Mutational analysis of a nanobody designed against a phage late-transcription coactivator

The target is a phage late-transcription coactivator, or possibly one domain of it: MNSKEFSLIIEDIVKRHKDMSYVDAIVKYCEENTIEVETTARLITKQLKEKIQHQSAQLNLLKGGKPGVLP

Its site is largely helical and mixes aliphatic side chains with charged and polar ones. The starting binder is a nanobody, numbered sequentially along its chain: QVQLQESGGGLVQAGGSLRLSCAGSGRTSSLSAMAWFRQAPGKEREFVSSINLGLGITVYRDSVKGRFTIARDNAANAVYLQMNSLKPEDTAVYYCAAKSQYGYYDYWGQGTQVTVSS

The two are predicted to dock like this:
Amino acid sequence: MNSKEFSLIIEDIVKRHKDMSYVDAIVKYCEENTIEVETTARLITKQLKEKIQHQSAQLNLLKGGKPGVLP
Amino acid sequence: QVQLQESGGGLVQAGGSLRLSCAGSGRTSSLSAMAWFRQAPGKEREFVSSINLGLGITVYRDSVKGRFTIARDNAANAVYLQMNSLKPEDTAVYYCAAKSQYGYYDYWGQGTQVTVSS
């Protein structure tokens, strides 16, 4: 499997599960296929990485992922 | 269950560098990400940088991008924040935080003070 094929799989998962993050989709794929998450790092394209970074930044701005809750 | 201990804070002149460390202990194998947050007096706590522990993907607040680097030490359940080209605006208490998969940042250190003098 190459990185383009991996990206298409992850995008399809996110498309079908509207509230799932890209990171969650990668974890879901790994769980279903009995793959260690670390082994997929080499398959992440620049474009997918940028989507993950953008989405993570948005979630982190919600103060650790909970709206209106401070630690 | 998980304890976080920051170190490396201090007083530095503008343009200088500091390296913060965060050591994790306890049930660290369940953690999916670690992050640095900071809080200046009278301001809300804000995100600085994070690293996904499984994927190695890093995220930075725009204002620190290119100046700060987050990295993981594989040999010692530790995360570092290398802070270069420091500005007075970076003055804050820096907190290490960690989360499990699908969770929130529920584990927090006590914070380490960073003071950047002009």

Initially, the binder's CDR2 loop lies against target residues including Val37, Ile44, Ile52 and Gln53, while CDR3 reaches Asp24 and Val27. All structures and binding effects described here are computed rather than measured.

1. The first mutant is Ile57Leu+Tyr105Trp. Binder Ile57 rests against target Lys49, Ile52 and Gln53, while Tyr105 grazes Asn60 and Gly64. The pair is predicted to impair binding severely relative to the start. No reliable pose emerges to show which mutation is responsible.

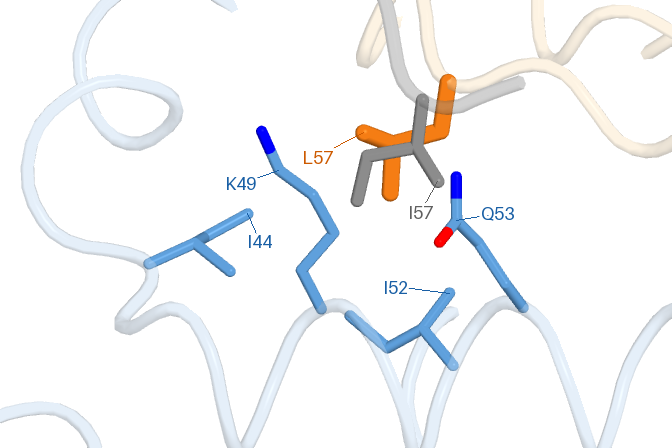
Ile57Leu near target Ile44, Lys49, Ile52 and Gln53, with the old side chain gray, the new one orange and target residues blue. Here and below, any dashes link polar atoms that lie close in one sampled model; the text counts only contacts that most of the models share.

2. Ile57Leu+Thr58Leu combines the same leucine with a change at Thr58, which makes a backbone hydrogen bond to target Gln53. It scores far below the start and cannot be placed confidently. The shared mutation suggests that isoleucine's β-branched shape matters, although it is never tested alone.

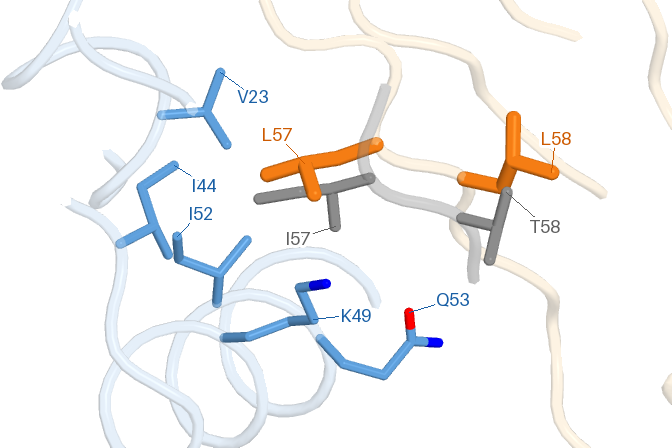
Ile57Leu+Thr58Leu beside target Lys49, Ile52 and Gln53.

3. Thr58Asn+Val59Tyr alters that hydrogen-bonding residue and Val59, which contacts target Gln53 and Ala57. Binding is predicted to weaken greatly, and the pose is uncertain. Tyrosine may be too large to lie against this helix.

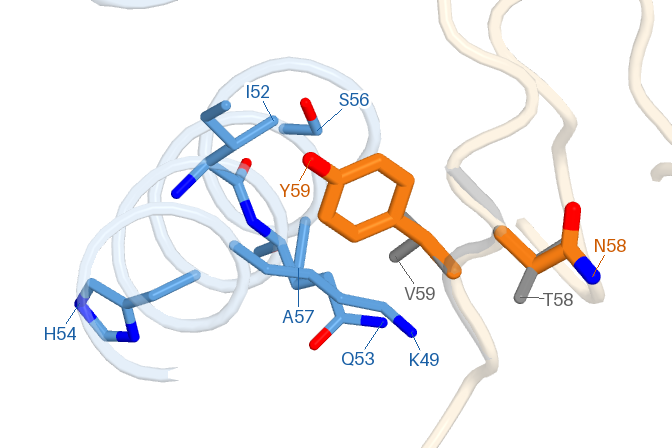
Thr58Asn+Val59Tyr overlaid on the earlier pose, near target Gln53, Ser56 and Ala57.

4. Tyr102Gly+Tyr104Phe changes CDR3, where Tyr102 meets target Asp24 and Tyr104 meets Gly65 and Lys66. The mutant underperforms markedly in silico. No dependable complex is obtained, but glycine could loosen the loop as well as remove a contact.

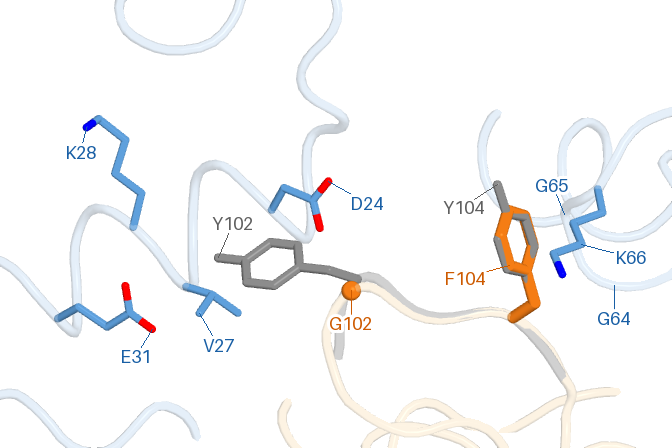
Tyr102Gly+Tyr104Phe overlaid on the earlier pose, near target Asp24, Gly65 and Lys66.

5. Gly54Asp+Tyr102Trp replaces a glycine that skims target Val37 and Glu38, and the tyrosine against Asp24. It is expected to reduce affinity sharply. The pose is unresolved, so repulsion from target Glu38 and crowding by tryptophan are only possibilities.

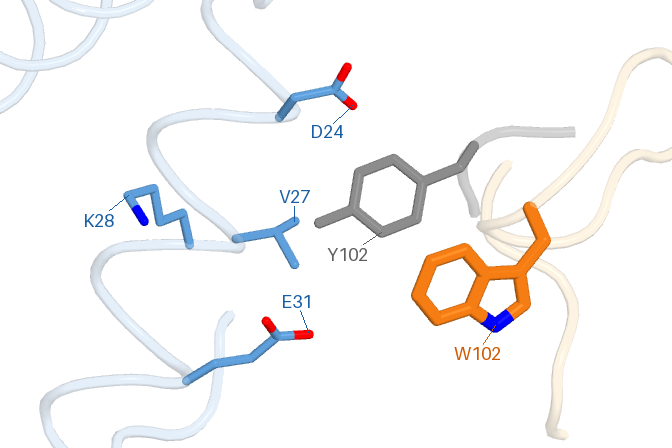
Tyr102Trp overlaid on the earlier pose, near target Asp24, Val27, Lys28 and Glu31.

6. Tyr102Phe+Tyr105Val changes the tyrosines by target Asp24 and Asn60, respectively. It scores level with the start and is not retained. Phe102 keeps the Asp24 contact, but the pose shifts: binder Val105 and Phe37 reach target Leu70, while Gln101 leaves target Val27. These gains and losses may cancel.

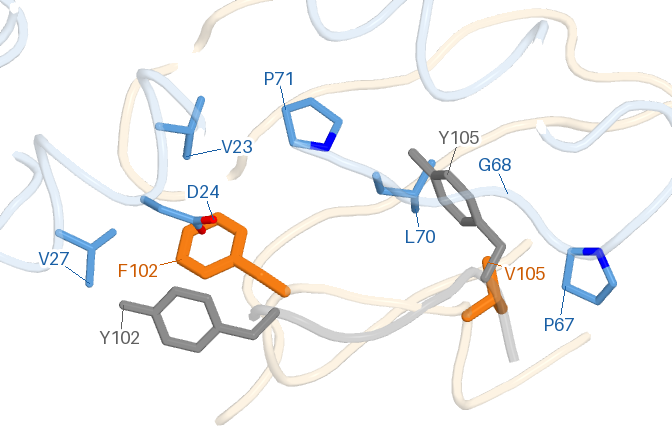
Tyr102Phe+Tyr105Val with target Asp24, Val27 and Leu70.

7. Gly54Gln+Tyr105Phe changes two residues in marginal contact, the first with target Val37 and Glu38, the second with Asn60 and Gly64. It is predicted to improve binding greatly and becomes the best design so far. Gln54 now lies against target Val37, whereas Phe105 remains peripheral. Both the added packing and the loss of a hydroxyl may contribute.

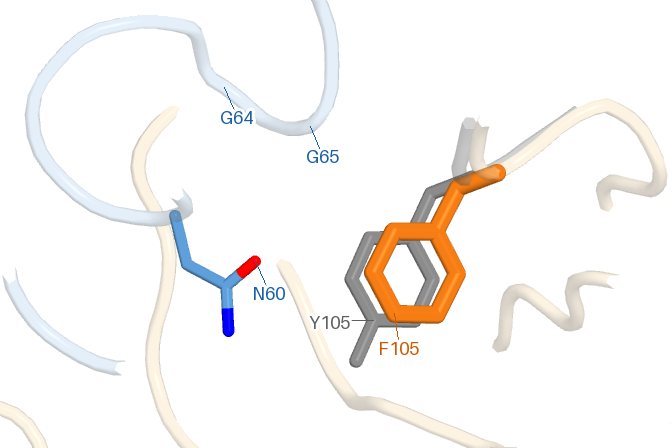
Tyr105Phe near target Asn60, Gly64 and Gly65.

8. Ile57Tyr+Phe105Tyr enlarges the residue against target Ile52 and Gln53 and restores the hydroxyl near Asn60. It scores far below mutant 7, with no credible pose. An aromatic ring may not fit at position 57, though the reversion could also be costly.

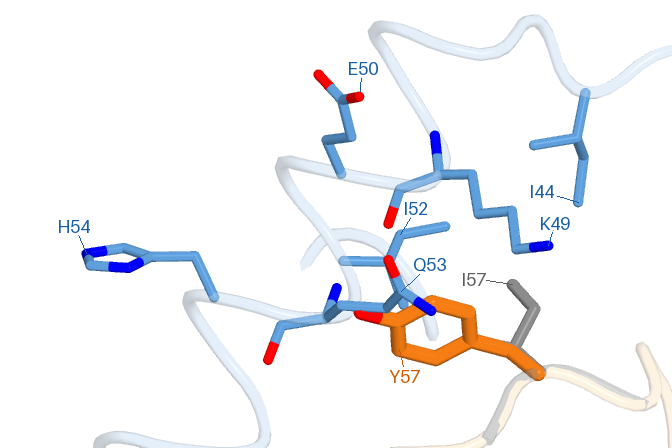
Ile57Tyr overlaid on the earlier pose, near target Lys49, Ile52 and Gln53.

9. Tyr102Gly+Tyr104Asp removes the ring against target Asp24 and replaces Tyr104, which now has no stable partner. Predicted binding is unchanged, so mutant 7 stands. Gly102 loses contact while Asp104 forms a salt bridge with target Lys63, plausibly in compensation.

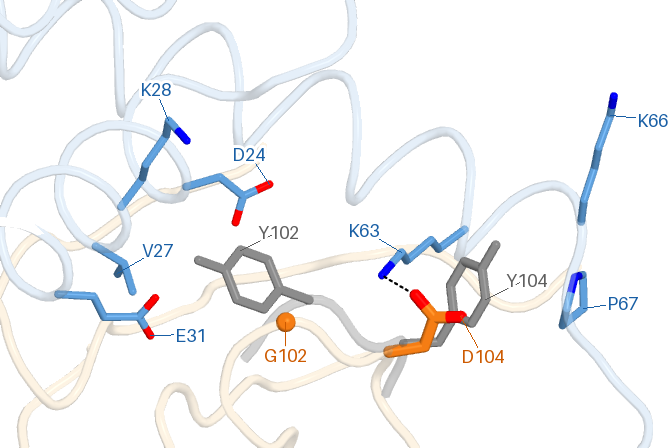
Tyr102Gly+Tyr104Asp with target Asp24, Lys63 and Lys66.

10. Asn52Ile+Tyr104Asp pairs the same aspartate with a change at binder Asn52, which only brushes target Val23. It outperforms mutant 7 in silico and is carried forward. The new isoleucine settles against Val23, and Asp104 again pairs with target Lys63. A hydrophobic partner probably suits valine better than an amide does, although the salt bridge may share the credit.

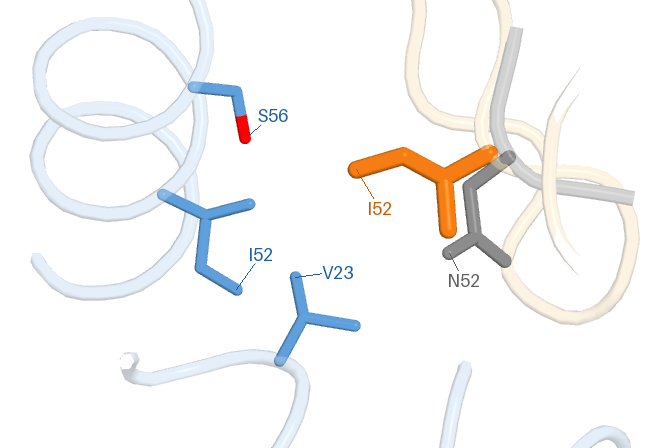
Binder Asn52Ile beside target Val23, Ile52 and Ser56.

11. Leu55Thr+Ile57Leu alters the leucine against target Val37 and Ile44 and the isoleucine against target Lys49, Ile52 and Gln53. Expected affinity falls far below that of mutant 10, and no pose is trustworthy. The shorter, polar threonine may cover the hydrophobic patch poorly, and Ile57Leu is again suspect.

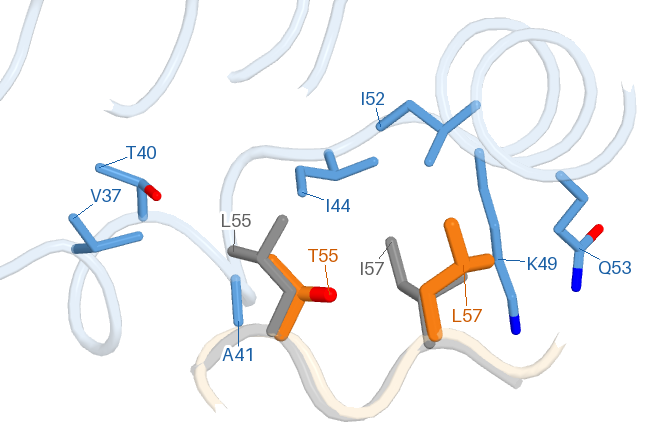
Leu55Thr+Ile57Leu overlaid on the earlier pose, near target Val37, Ile44 and Ile52.

12. In Gln54Phe+Phe105Tyr, the outgoing glutamine contacts target Val37 and Glu38, and Phe105 grazes Asn60. The pair is predicted to weaken binding greatly. Phe54 additionally reaches target Val23, Ile26 and Val27, but binder Leu55 loses Val37, and Gln101 trades its hydrogen bond from target Asp24 to Glu31. The ring may gain its contacts by displacing neighbours.

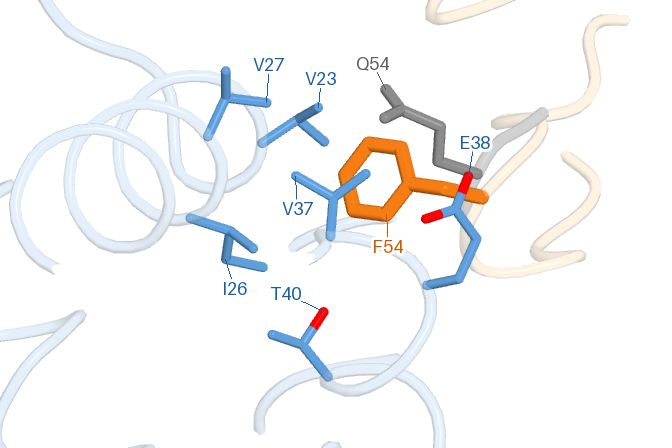
Gln54Phe among target Val23, Ile26, Val27, Val37 and Glu38.

13. Thr58Gly+Tyr102Gly strips the side chains from Thr58, bonded to target Gln53, and Tyr102, which now touches Asp24 and hydrogen-bonds to Glu31. It scores about the same as mutant 10 and is set aside. Gly58 keeps the backbone bond, which needs no side chain. Gly102 loses its contacts, and the absence of a net penalty is unexplained.

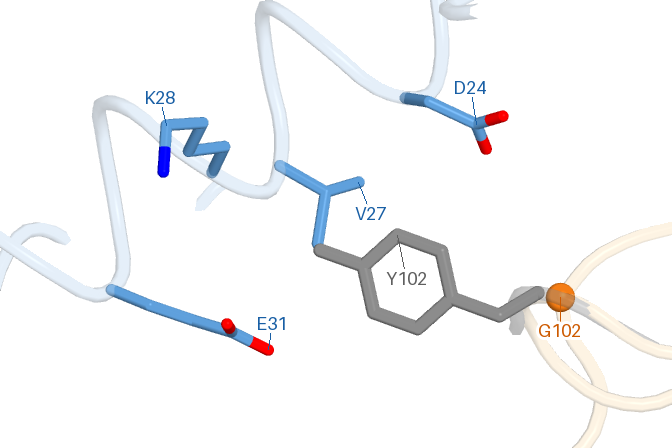
Tyr102Gly near target Asp24 and Glu31.

14. Ile52Val+Phe105Tyr shortens the binder residue on target Val23 and adds a hydroxyl near Asn60. The mutant underperforms in silico. Val52 still meets Val23 and Tyr105 stays marginal, but CDR3 contacts rearrange, and Gln101 loses its bond to target Asp24. That loss also accompanies Phe105Tyr in mutant 12, hinting that the hydroxyl disturbs the loop.

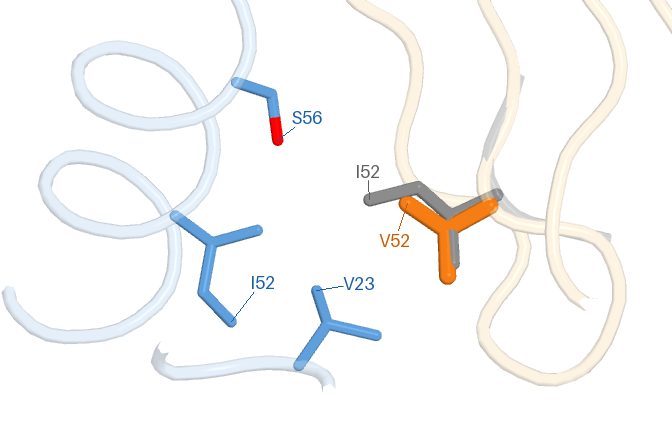
Binder Ile52Val beside target Val23, Ile52 and Ser56.

15. Leu55Lys+Gly103Arg puts positive charges at Leu55, on target Val37 and Ile44, and Gly103, at the edge of target Lys63. It is predicted to impair binding severely and gives no reliable pose. Charge burial at position 55 and repulsion from Lys63 are both plausible causes.

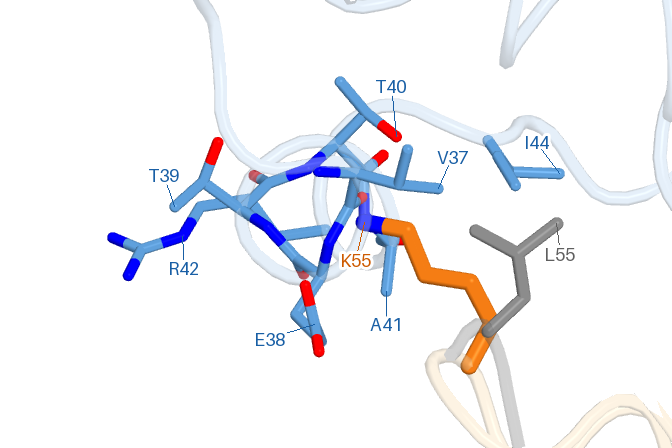
Leu55Lys overlaid on the earlier pose, near target Val37, Ala41 and Ile44.

16. Ser100Arg+Gln101Arg puts positive charges at Ser100, which lacks a stable partner, and Gln101, which hydrogen-bonds to target Asp24 and touches Val27. It is expected to enhance affinity and replaces mutant 10 as the best design so far. Arg101 keeps the Val27 contact and forms a salt bridge with target Glu31, while binder Tyr102 gains packing against Val27 and backbone-mediated hydrogen bonds with Asp24 and Lys28. Arg100 makes no lasting contact, so Arg101 is the likelier contributor, though neither is tested alone.

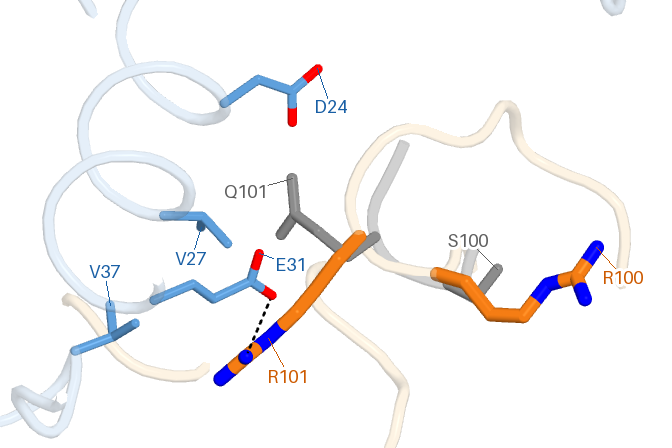
Ser100Arg+Gln101Arg with target Asp24, Val27 and Glu31.

17. Leu55Met+Phe105Trp replaces the leucine now against target Val37, Ala41 and Ile44, and the ring skimming Asn60. It scores below mutant 16. Met55 gains target Val23 and Ile26 but leaves Ala41, and Trp105 hydrogen-bonds to Asn60. Binder Tyr102 loses its backbone bond to target Asp24, suggesting that the new contacts compromise the fit elsewhere.

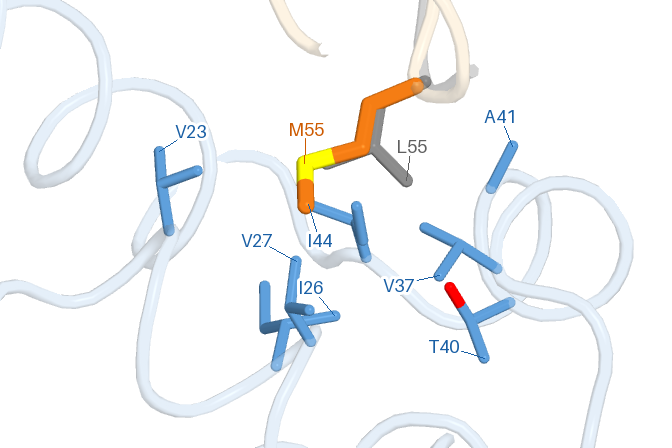
Leu55Met among target Val23, Ile26, Val37, Ala41 and Ile44.

18. Leu55Trp+Phe105Thr puts a larger residue on the same aliphatic patch and a smaller one by target Asn60. Predicted binding weakens greatly. Trp55 packs broadly and hydrogen-bonds to target Thr40 and the Val37 backbone, while Thr105 disengages. Binder Phe47, Ile52 and Val59 lose target Leu61, Val23 and Ser56, respectively, perhaps because the indole wedges the surfaces apart.

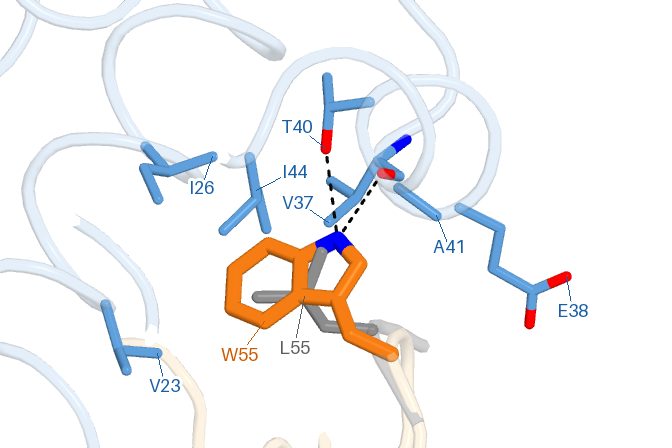
Leu55Trp among target Val23, Val37, Thr40 and Ile44.

19. Gln54Asn+Tyr102Trp shortens the amide against target Val37 and Glu38 and replaces the tyrosine engaging Asp24, Val27, Lys28 and Glu31. It is expected to reduce affinity. Asn54 adds a hydrogen bond to Glu38, but Trp102 retains only packing against Asp24 and Val27. Losing the tyrosine's hydrogen bonds probably outweighs the gain in this background.

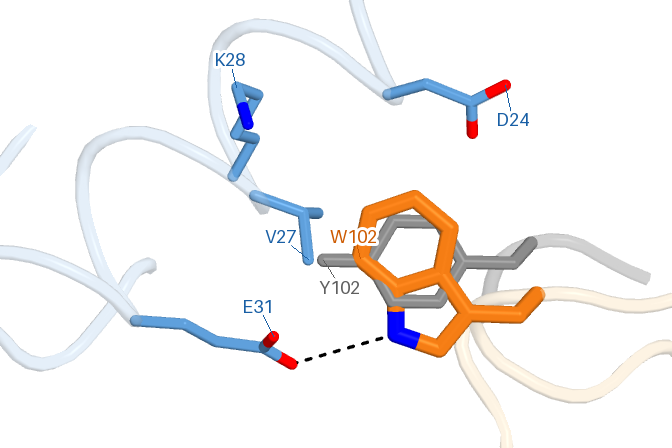
Tyr102Trp beside target Asp24, Val27, Lys28 and Glu31.

The best design overall is mutant 16, which carries Asn52Ile+Gly54Gln+Ser100Arg+Gln101Arg+Tyr104Asp+Tyr105Phe. It scores far above the start and has a confidently predicted interface. Its sequence is: QVQLQESGGGLVQAGGSLRLSCAGSGRTSSLSAMAWFRQAPGKEREFVSSIILQLGITVYRDSVKGRFTIARDNAANAVYLQMNSLKPEDTAVYYCAAKRRYGDFDYWGQGTQVTVSS

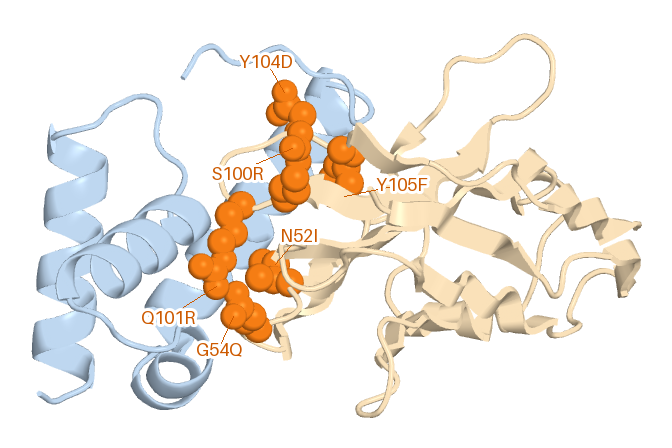
The final complex, with the target pale blue, the binder pale orange and side chains that differ from the start as orange spheres.

The predictions favor a CDR2 with medium-sized aliphatic side chains: binder Ile52 on target Val23, Leu55 on Val37, Ala41 and Ile44, and Ile57 and Val59 along the helix bearing target Gln53. Glutamine suits position 54, beside target Val37 and Glu38, and position 58 contributes through its backbone. Framework Phe47 adds packing against target Asn60 and Leu61.

In CDR3, they favor Arg101 opposite target Glu31, a hydrogen-bonding tyrosine at 102 and phenylalanine at 105, although Tyr102 appears replaceable in some earlier backgrounds. Binder Asp104 can pair with target Lys63, but that bridge is not among the final contacts. Because mutations come in pairs, individual preferences remain inferences. With that caveat, the predictions disfavor replacing Ile57, polar or bulky residues at 55, and acidic or aromatic residues at 54. Extra contacts from a larger side chain do not appear to help when established ones are lost elsewhere.